Mutating a nanobody against acyl carrier protein

The target is acyl carrier protein from Alphaproteobacteria: MASVEEEIYDIVSDKADVPREKLEREARLDDLEIESLDIVEIIFAIEEKFDIQIPYNANDQEMEFETVGHVVDAVKKVIEEQT

The starting binder is a nanobody, numbered sequentially along its chain: QVQLVESGGGLVQPGGSLRLSCAASGFSDDDYSGYIMGWFRQAPGQGLEAVAAIDGDGGSTYYADSVKGRFTISRDNSKNTLYLQMNSLRAEDTAVYYCAALDLSGGKFRIYFDYWGQGTLVTVSS

The predicted pose of the binder on its target:
């Protein structure tokens, strides 16, 4: 059974075409050559995988992600709050 | 200021079709093509659900699994307009539909959209 973190890595690898072995918490998004459009597709896939709603409107949240670990932690928090 | 105004909602029977439009204004000549545009929806008593998104030049599109094969997102950058063609509508598609814009410039990763419309109601009912 894959952990939430591992499932997020699988989604990122699939949607952004990043080698799975490059994905670890400390990996910088800048270094992975992930485009902003790929981030949107990744978030859509995460929402459907975990049946959650990411806060898309700017009034509720302003977040900038530097590492894969930051994305994972933000998603885990949303999952915890909504399940 | 950037403004987004949705239109085209209404009452439709199951299996029917609607085409939503989103008119964007307040952009400079090149600004609209620099945004990812998206459609979101909110059913009664629910939170926002992402429906579809399209990149600045229209070359890439993304759809929620629940609407794949039935909905088509498109944009006309000469008219600063976003569209959602909704076919084979079902009762569960009933919602207020919002268009939203995300600025591609700046190179930062973020999960929120900068501008939002006020919504247009789509009701699918016999």
């Amino acid at each position: 059974m894959a952990s939430v973190e591992e499932e997020i890595y699988d989604i990122v690898s699939d949607k952004a075409d990043v080698p799975r072995e490059k994905l670890e918490r400390e990996a910088r998004l800048d270094d992975l050559e992930i485009e902003s459009l790929d981030i949107v597709e990744i978030i859509f896939a995460i929402e459907e995988k975990f049946d959650i709603q990411i806060p898309y409107n700017a009034n509720d949240q302003e977040m900038e992600f530097e590492t894969v670990g930051h994305v994972v932690d933000a998603v885990k928090k949303v999952i915890e709050e909504q399940t | 200021q950037v403004q987004l105004v949705e239109s085209g909602g209404g009452l439709v029977q199951p299996g029917g079709s609607l085409r939503l439009s989103c008119a964007a204004s307040g952009f400079s000549d090149d600004d609209y093509s620099g945004y990812i545009m998206g459609w979101f929806r909110q059913a009664p008593g629910q939170g926002l659900e992402a429906v579809a998104a399209i990149d600045g030049d229209g070359g890439s599109t993304y759809y929620a699994d629940s609407v794949k094969g039935r909905f088509t997102i498109s944009r006309d950058n000469s008219k600063n307009t976003l569209y959602l063609q909704m076919n084979s509508l079902r009762a569960e598609d009933t919602a207020v539909y919002y268009c939203a814009a995300l600025d591609l410039s700046g190179g930062k990763f973020r999960i929120y959209f900068d501008y939002w419309g006020q919504g247009t109601l789509v009701t699918v009912s016999s």

All structures and mutational effects described here are computed predictions, not measurements.

If we introduce Y62H, K108E, F109W and F113L together, predicted binding loosens. In the starting design, our first reference, binder Y62 rests on target L37, E41 and F44, and binder K108 forms a salt bridge with target E64. Binder F109 sits among target L29, I34, I39 and F65, while binder F113 pairs its backbone with that of target Y56. The variant cannot be placed reliably. Reversing a charge beside a glutamate plausibly hurts, but no single mutation can be blamed.

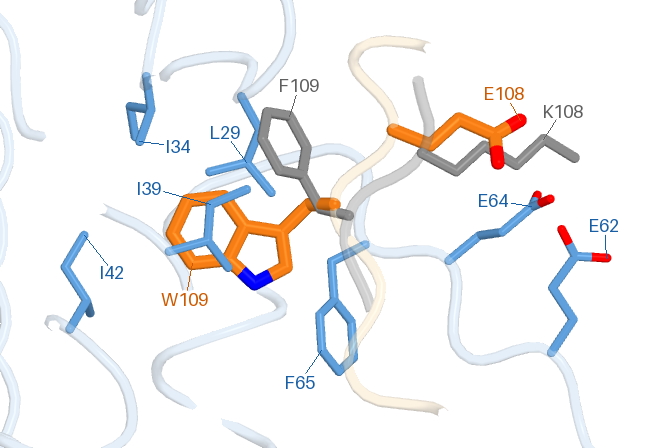
Binder F109W and K108E near target L29, I34, E64 and F65, with old side chains gray, new ones orange and target residues blue. Dashes in these pictures mark polar contacts in a single prediction; a bond that most other predictions lack is treated as absent in the text.

Y62F is worth a look, because it does not move predicted binding. Without its hydroxyl, the ring loses contact with target L37 but still lies against E41 and F44. The hydroxyl appears dispensable, and the reference stays as it is.

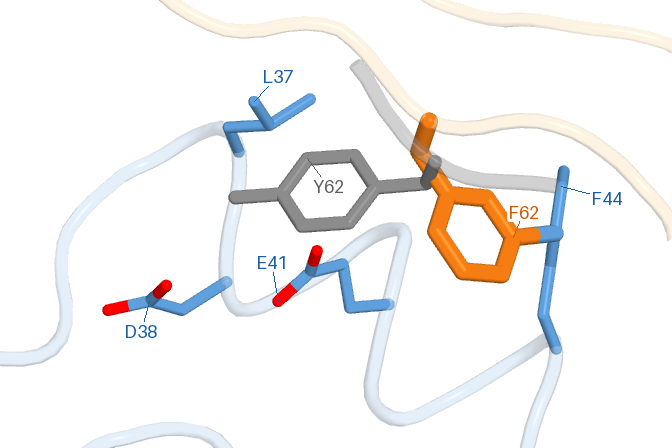
Binder Y62F beside target L37, D38, E41 and F44.

Following F113D, the binder is expected to hold the target less tightly. The original backbone hydrogen bond to target Y56 gives way to an uncertain binding geometry. Aspartate has the same backbone atoms, so that bond alone does not explain the loss. Perhaps the ring supports the shape of the CDR3 loop, or the acidic target repels the new charge.

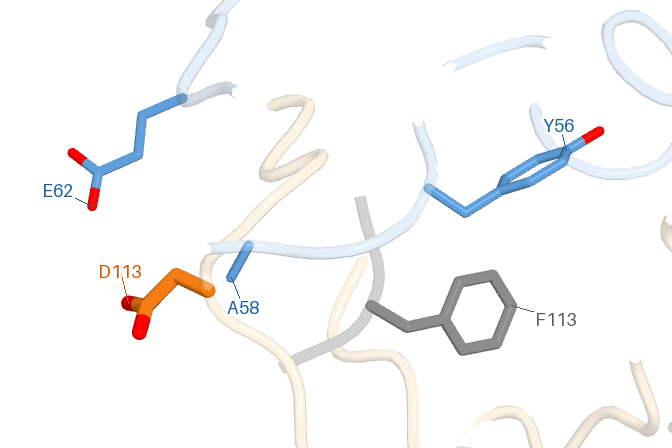
Binder F113D, laid onto the reference pose, near target Y56, A58 and E62.

Once A53M and I111M are introduced, the modelled interaction persists at about the same strength. In CDR2, binder A53 touches only target F44, whereas methionine also reaches V40 and Y56. Binder M111 keeps the isoleucine's contacts with target I43, I54, M63 and F65 and adds a backbone hydrogen bond to M63. These hydrophobic surfaces seem to accept longer side chains without rewarding them, and neither mutation is kept.

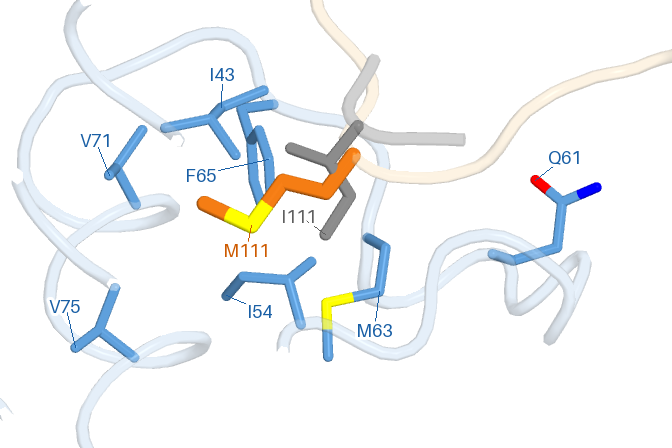
Binder I111M among target I43, I54, M63 and F65.

For R110W, the predicted consequence for complex formation is no real difference. The arginine only grazes target I39 and M63, while tryptophan settles against I43, I54, F65 and V75. However, binder K108 loses its salt bridge to target E64, and binder F109 its backbone bond to target F65. New packing and lost polar contacts may cancel out.

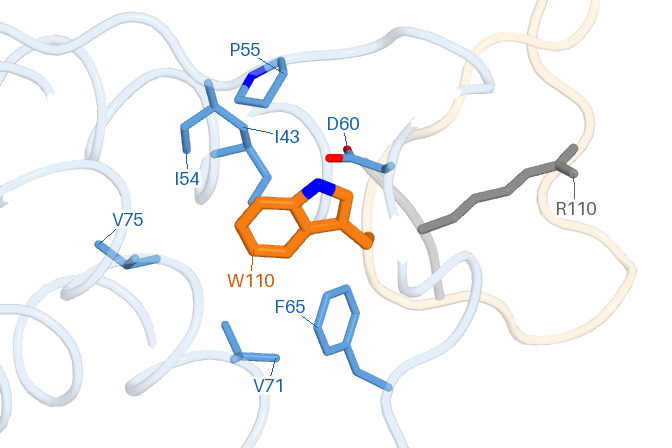
Binder R110W with target I43, I54, F65 and V75.

If we introduce F109R and F113V, we see looser predicted binding. No dependable arrangement of the complex emerges. Arginine would put a charge where binder F109 meets the hydrophobic target residues L29, I34, I39 and F65, which is usually costly. Yet valine also removes the ring at binder position 113, so either mutation could be responsible.

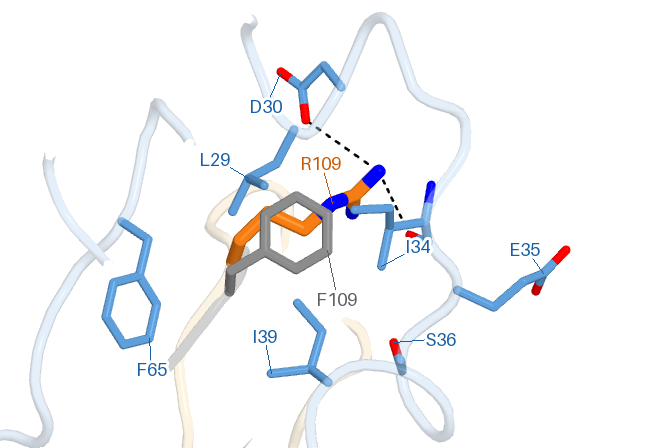
Binder F109R near target L29, I34, I39 and F65.

The combination of I36R, A53F, Y62W and F113S is worth a look, because it impairs computed binding. In the reference, binder I36, A53 and Y62 together cover target L37, E41 and F44 along a helix. Larger side chains might crowd this surface, and binder F113 is again replaced, but the variant's placement is too uncertain to separate these effects.

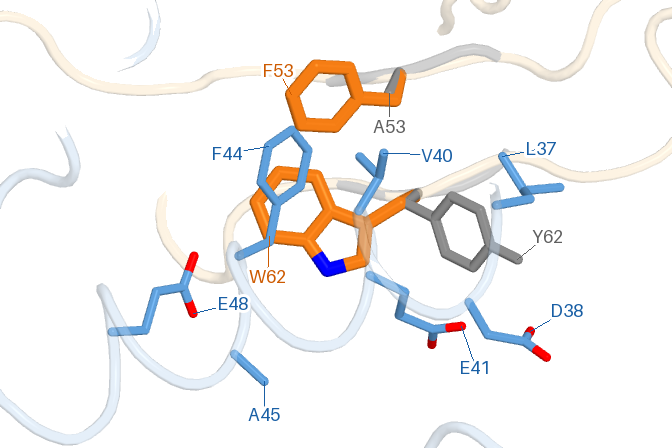
Binder Y62W and A53F, laid onto the reference pose, by target L37, V40, E41 and F44.

Following L102I and F109V, the binder is predicted to bind about as tightly as the reference. Binder residue 102 merely brushes target V40 in either form. Valine at binder position 109 gives up packing against target I34 and F65, but keeps L29, I39 and the backbone bond to F65, and picks up E35 and S36. A smaller hydrophobic residue seems adequate here.

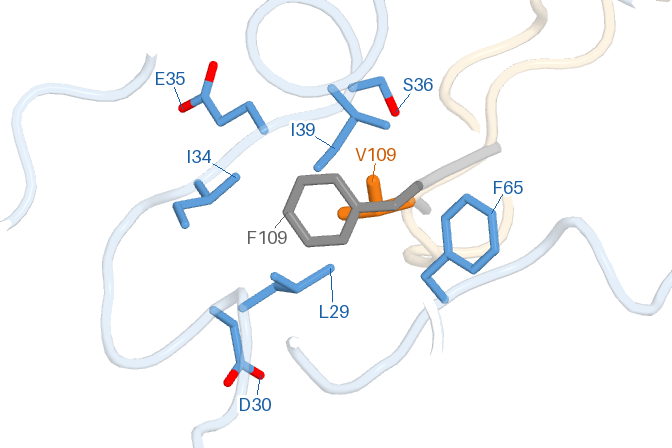
Binder F109V beside target L29, E35, S36 and I39.

Once F109V is paired with Y112L, the predicted interaction is essentially unaltered. Binder V109 again keeps target L29, I39 and the backbone bond to F65. Binder Y112 rests only on target A58, whereas leucine also meets Y56, N57, E62 and M63. Touching more residues does not necessarily improve a design.

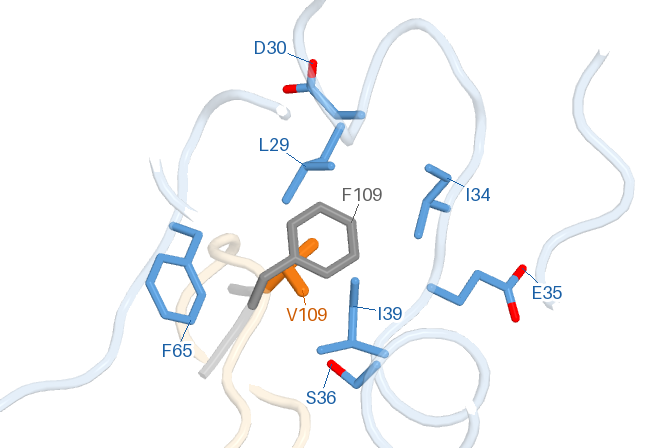
Binder F109V with target L29, I34, I39 and F65.

For D55I with R110M, the computed consequence for complex formation is a loss. In the reference, binder D55 leans on target L37, and binder R110 makes only glancing contact. The variant has no trustworthy placement, and the old contacts do not explain why. Losing the arginine's charge is unlikely to be the whole reason, since R110W is tolerated.

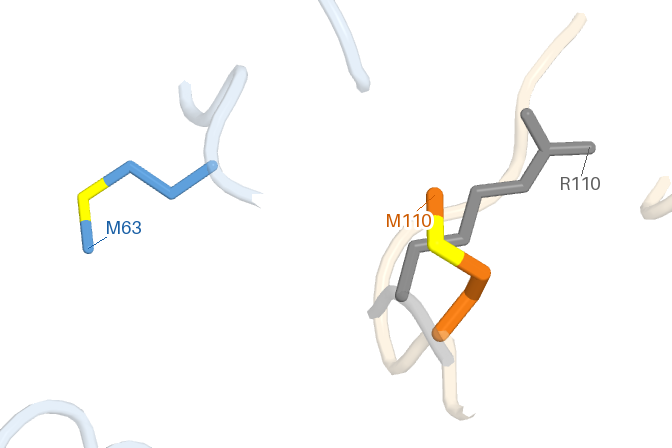
Binder R110M next to target M63.

If we introduce Y62F and Y112L, predicted binding holds steady. Binder F62 retains target L37 and E41 but loses F44, while binder L112 adds target Y56 and M63 to the existing contact with A58. Neither tyrosine seems essential, and the starting design remains the reference.

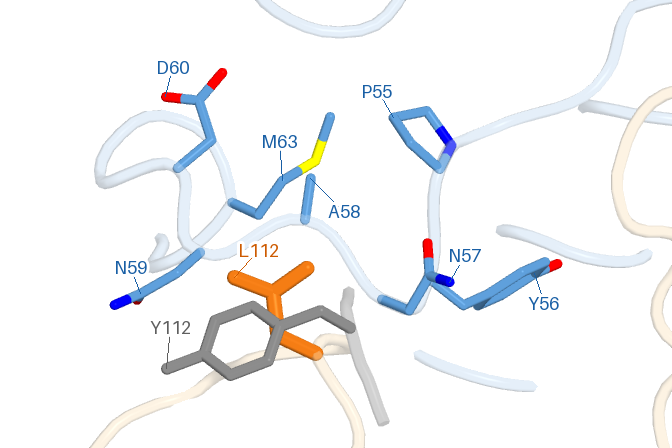
Binder Y112L near target Y56, A58 and M63.

Y32F is worth a look, because it leaves expected binding about where it is. Neither ring at this CDR1 position makes lasting contact with the target, so the hydroxyl probably has no interaction there to lose.

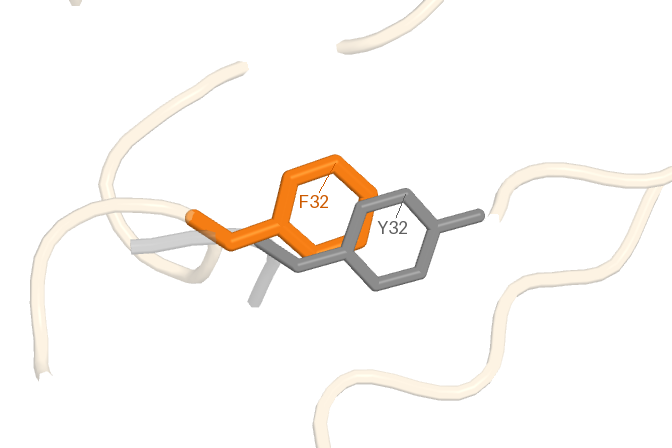
Binder Y32F, with no target residue close enough to be drawn.

Following D55S, the binder is expected to bind about as tightly as the reference. Serine touches target L37 as aspartate does, and binder S60 now joins it there. A small polar residue seems sufficient at binder position 55, with or without a charge. The mutation is not carried forward.

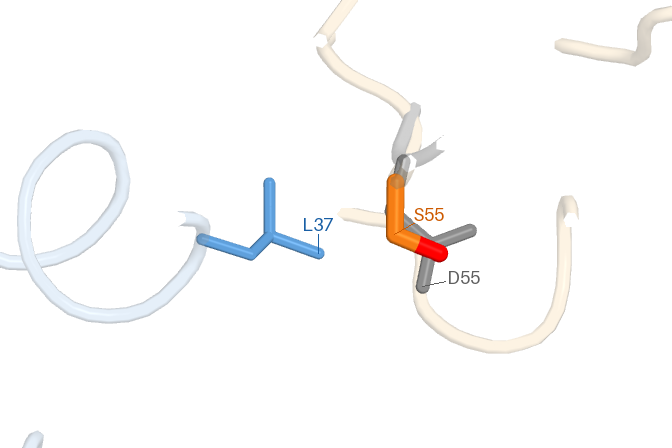
Binder D55S beside target L37.

Once F109Y is introduced, the modelled interaction strengthens. Tyrosine preserves the ring's contacts with target L29, I34, I39 and F65 and the backbone bond to F65, and it also touches D30. Its hydroxyl forms hydrogen bonds with the backbone of target L29 and I34, while binder I111 gains a backbone bond to target M63. The likely lesson is that this hydrophobic site has polar backbone groups within reach, and tyrosine satisfies both features. This variant becomes the reference.

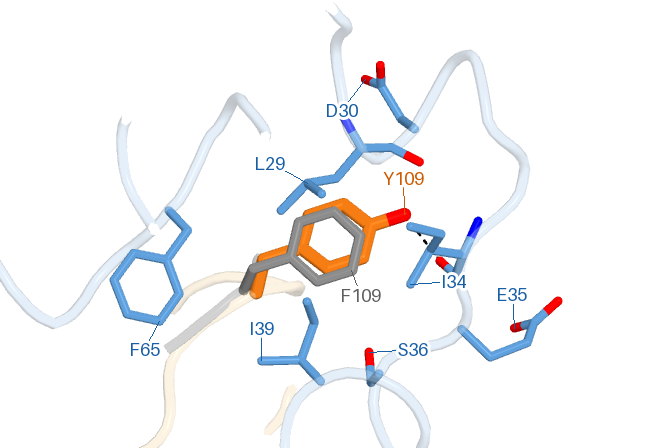
Binder F109Y among target L29, D30, I34, I39 and F65.

For I111V, the predicted consequence for complex formation is little or no change. The shorter side chain keeps target I43 and M63 and trades I54 and Y56 for I39, V40 and F65, while the backbone bond to M63 disappears. One set of hydrophobic contacts apparently substitutes for another, and the reference keeps its isoleucine.

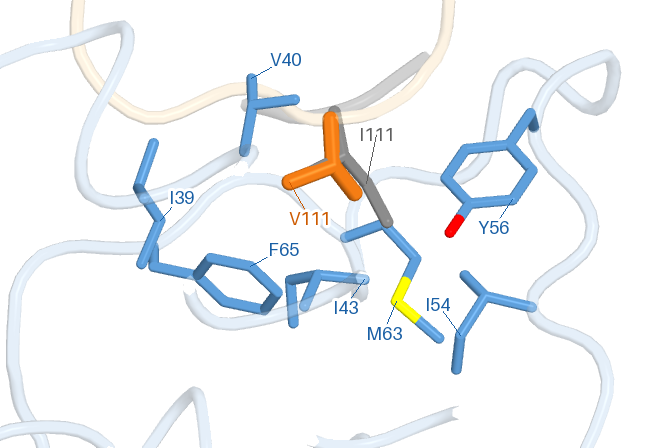
Binder I111V with target I39, V40, I43, I54, M63 and F65.

If we introduce Y62N, G106K, I111V and Y112G, we see much tighter predicted binding. Binder N62 keeps the tyrosine's contacts with target E41 and F44. Binder K106 just grazes target E64, where glycine has no stable contact, and binder V111 again shifts toward target I39 and F65. In the reference, binder Y112 lies against target A58 and hydrogen-bonds to N59 and E64, whereas glycine only skims Y56 and A58.

Meanwhile, new backbone hydrogen bonds link binder F113 to target A58 and binder D114 to target N59. Glycine may let CDR3 fit more closely against this target loop, and lysine may suit the acidic surroundings. Only I111V has been tested alone, with no clear effect, so the credit belongs to the set. All four mutations pass into the new reference.

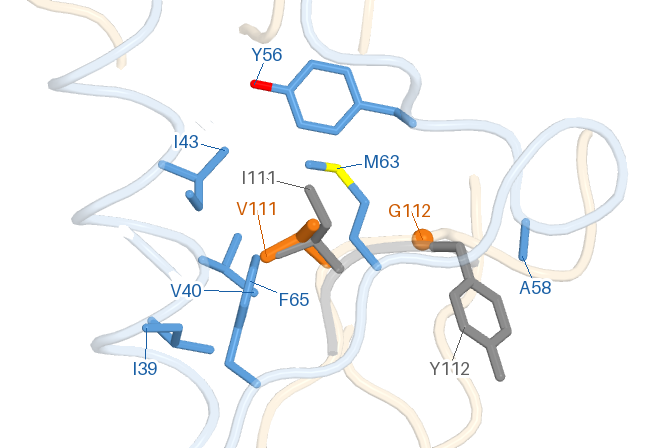
Binder I111V and Y112G near target I39, I43, Y56, A58, M63 and F65.

D31E with S60K is worth a look, because it improves predicted binding. Binder residue 31 has no persistent target contact before or after. In CDR2, binder S60 hardly reaches target L37, but lysine lies against it and forms salt bridges with target E35 and D38. A hydrocarbon stem with a positive tip suits a leucine flanked by acids, so S60K is the likelier cause, although it is not tested alone. Both mutations are kept.

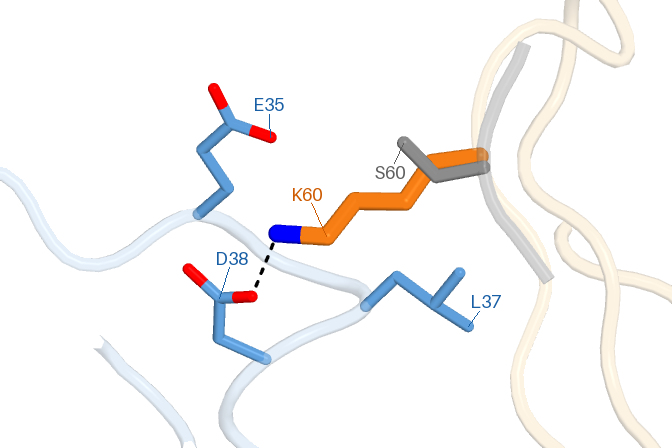
Binder S60K beside target E35, L37 and D38.

The best design carries D31E, S60K, Y62N, G106K, F109Y, I111V and Y112G, and is predicted to bind far better than the start, in a confidently modelled complex: QVQLVESGGGLVQPGGSLRLSCAASGFSDDEYSGYIMGWFRQAPGQGLEAVAAIDGDGGKTNYADSVKGRFTISRDNSKNTLYLQMNSLRAEDTAVYYCAALDLSKGKYRVGFDYWGQGTLVTVSS

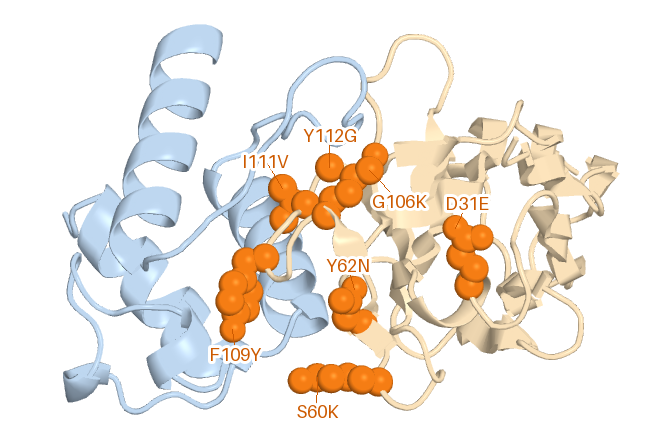
The final complex, with the target pale blue, the binder pale orange and side chains that differ from the start as orange spheres.

Against this target, the predictions favor a CDR3 that combines hydrophobic packing with backbone hydrogen bonds to target Y56, A58, M63 and F65. Binder position 109 does best with tyrosine, which packs among target L29, I34, I39 and F65 while bonding to the nearby backbone. Binder position 111 suits a hydrophobic side chain against target I43 and M63, with valine, isoleucine and methionine all accepted. Glycine at binder position 112 is favored in the company of N62, K106 and V111.

Outside CDR3, the favored binder places lysine at position 60, facing target E35 and D38, and accepts either asparagine or a tyrosine-sized ring at its position 62. Its framework residues F40, A50 and W116, never varied here, together cover target F44 and Y56. The predictions argue against replacing binder F113, since aspartate alone is harmful and every combination lacking that ring also fares worse. More tentatively, because these mutations appear only in groups, they discourage an acid at binder position 108, arginine at the hydrophobic contacts made by binder positions 36 and 109, and D55I paired with R110M.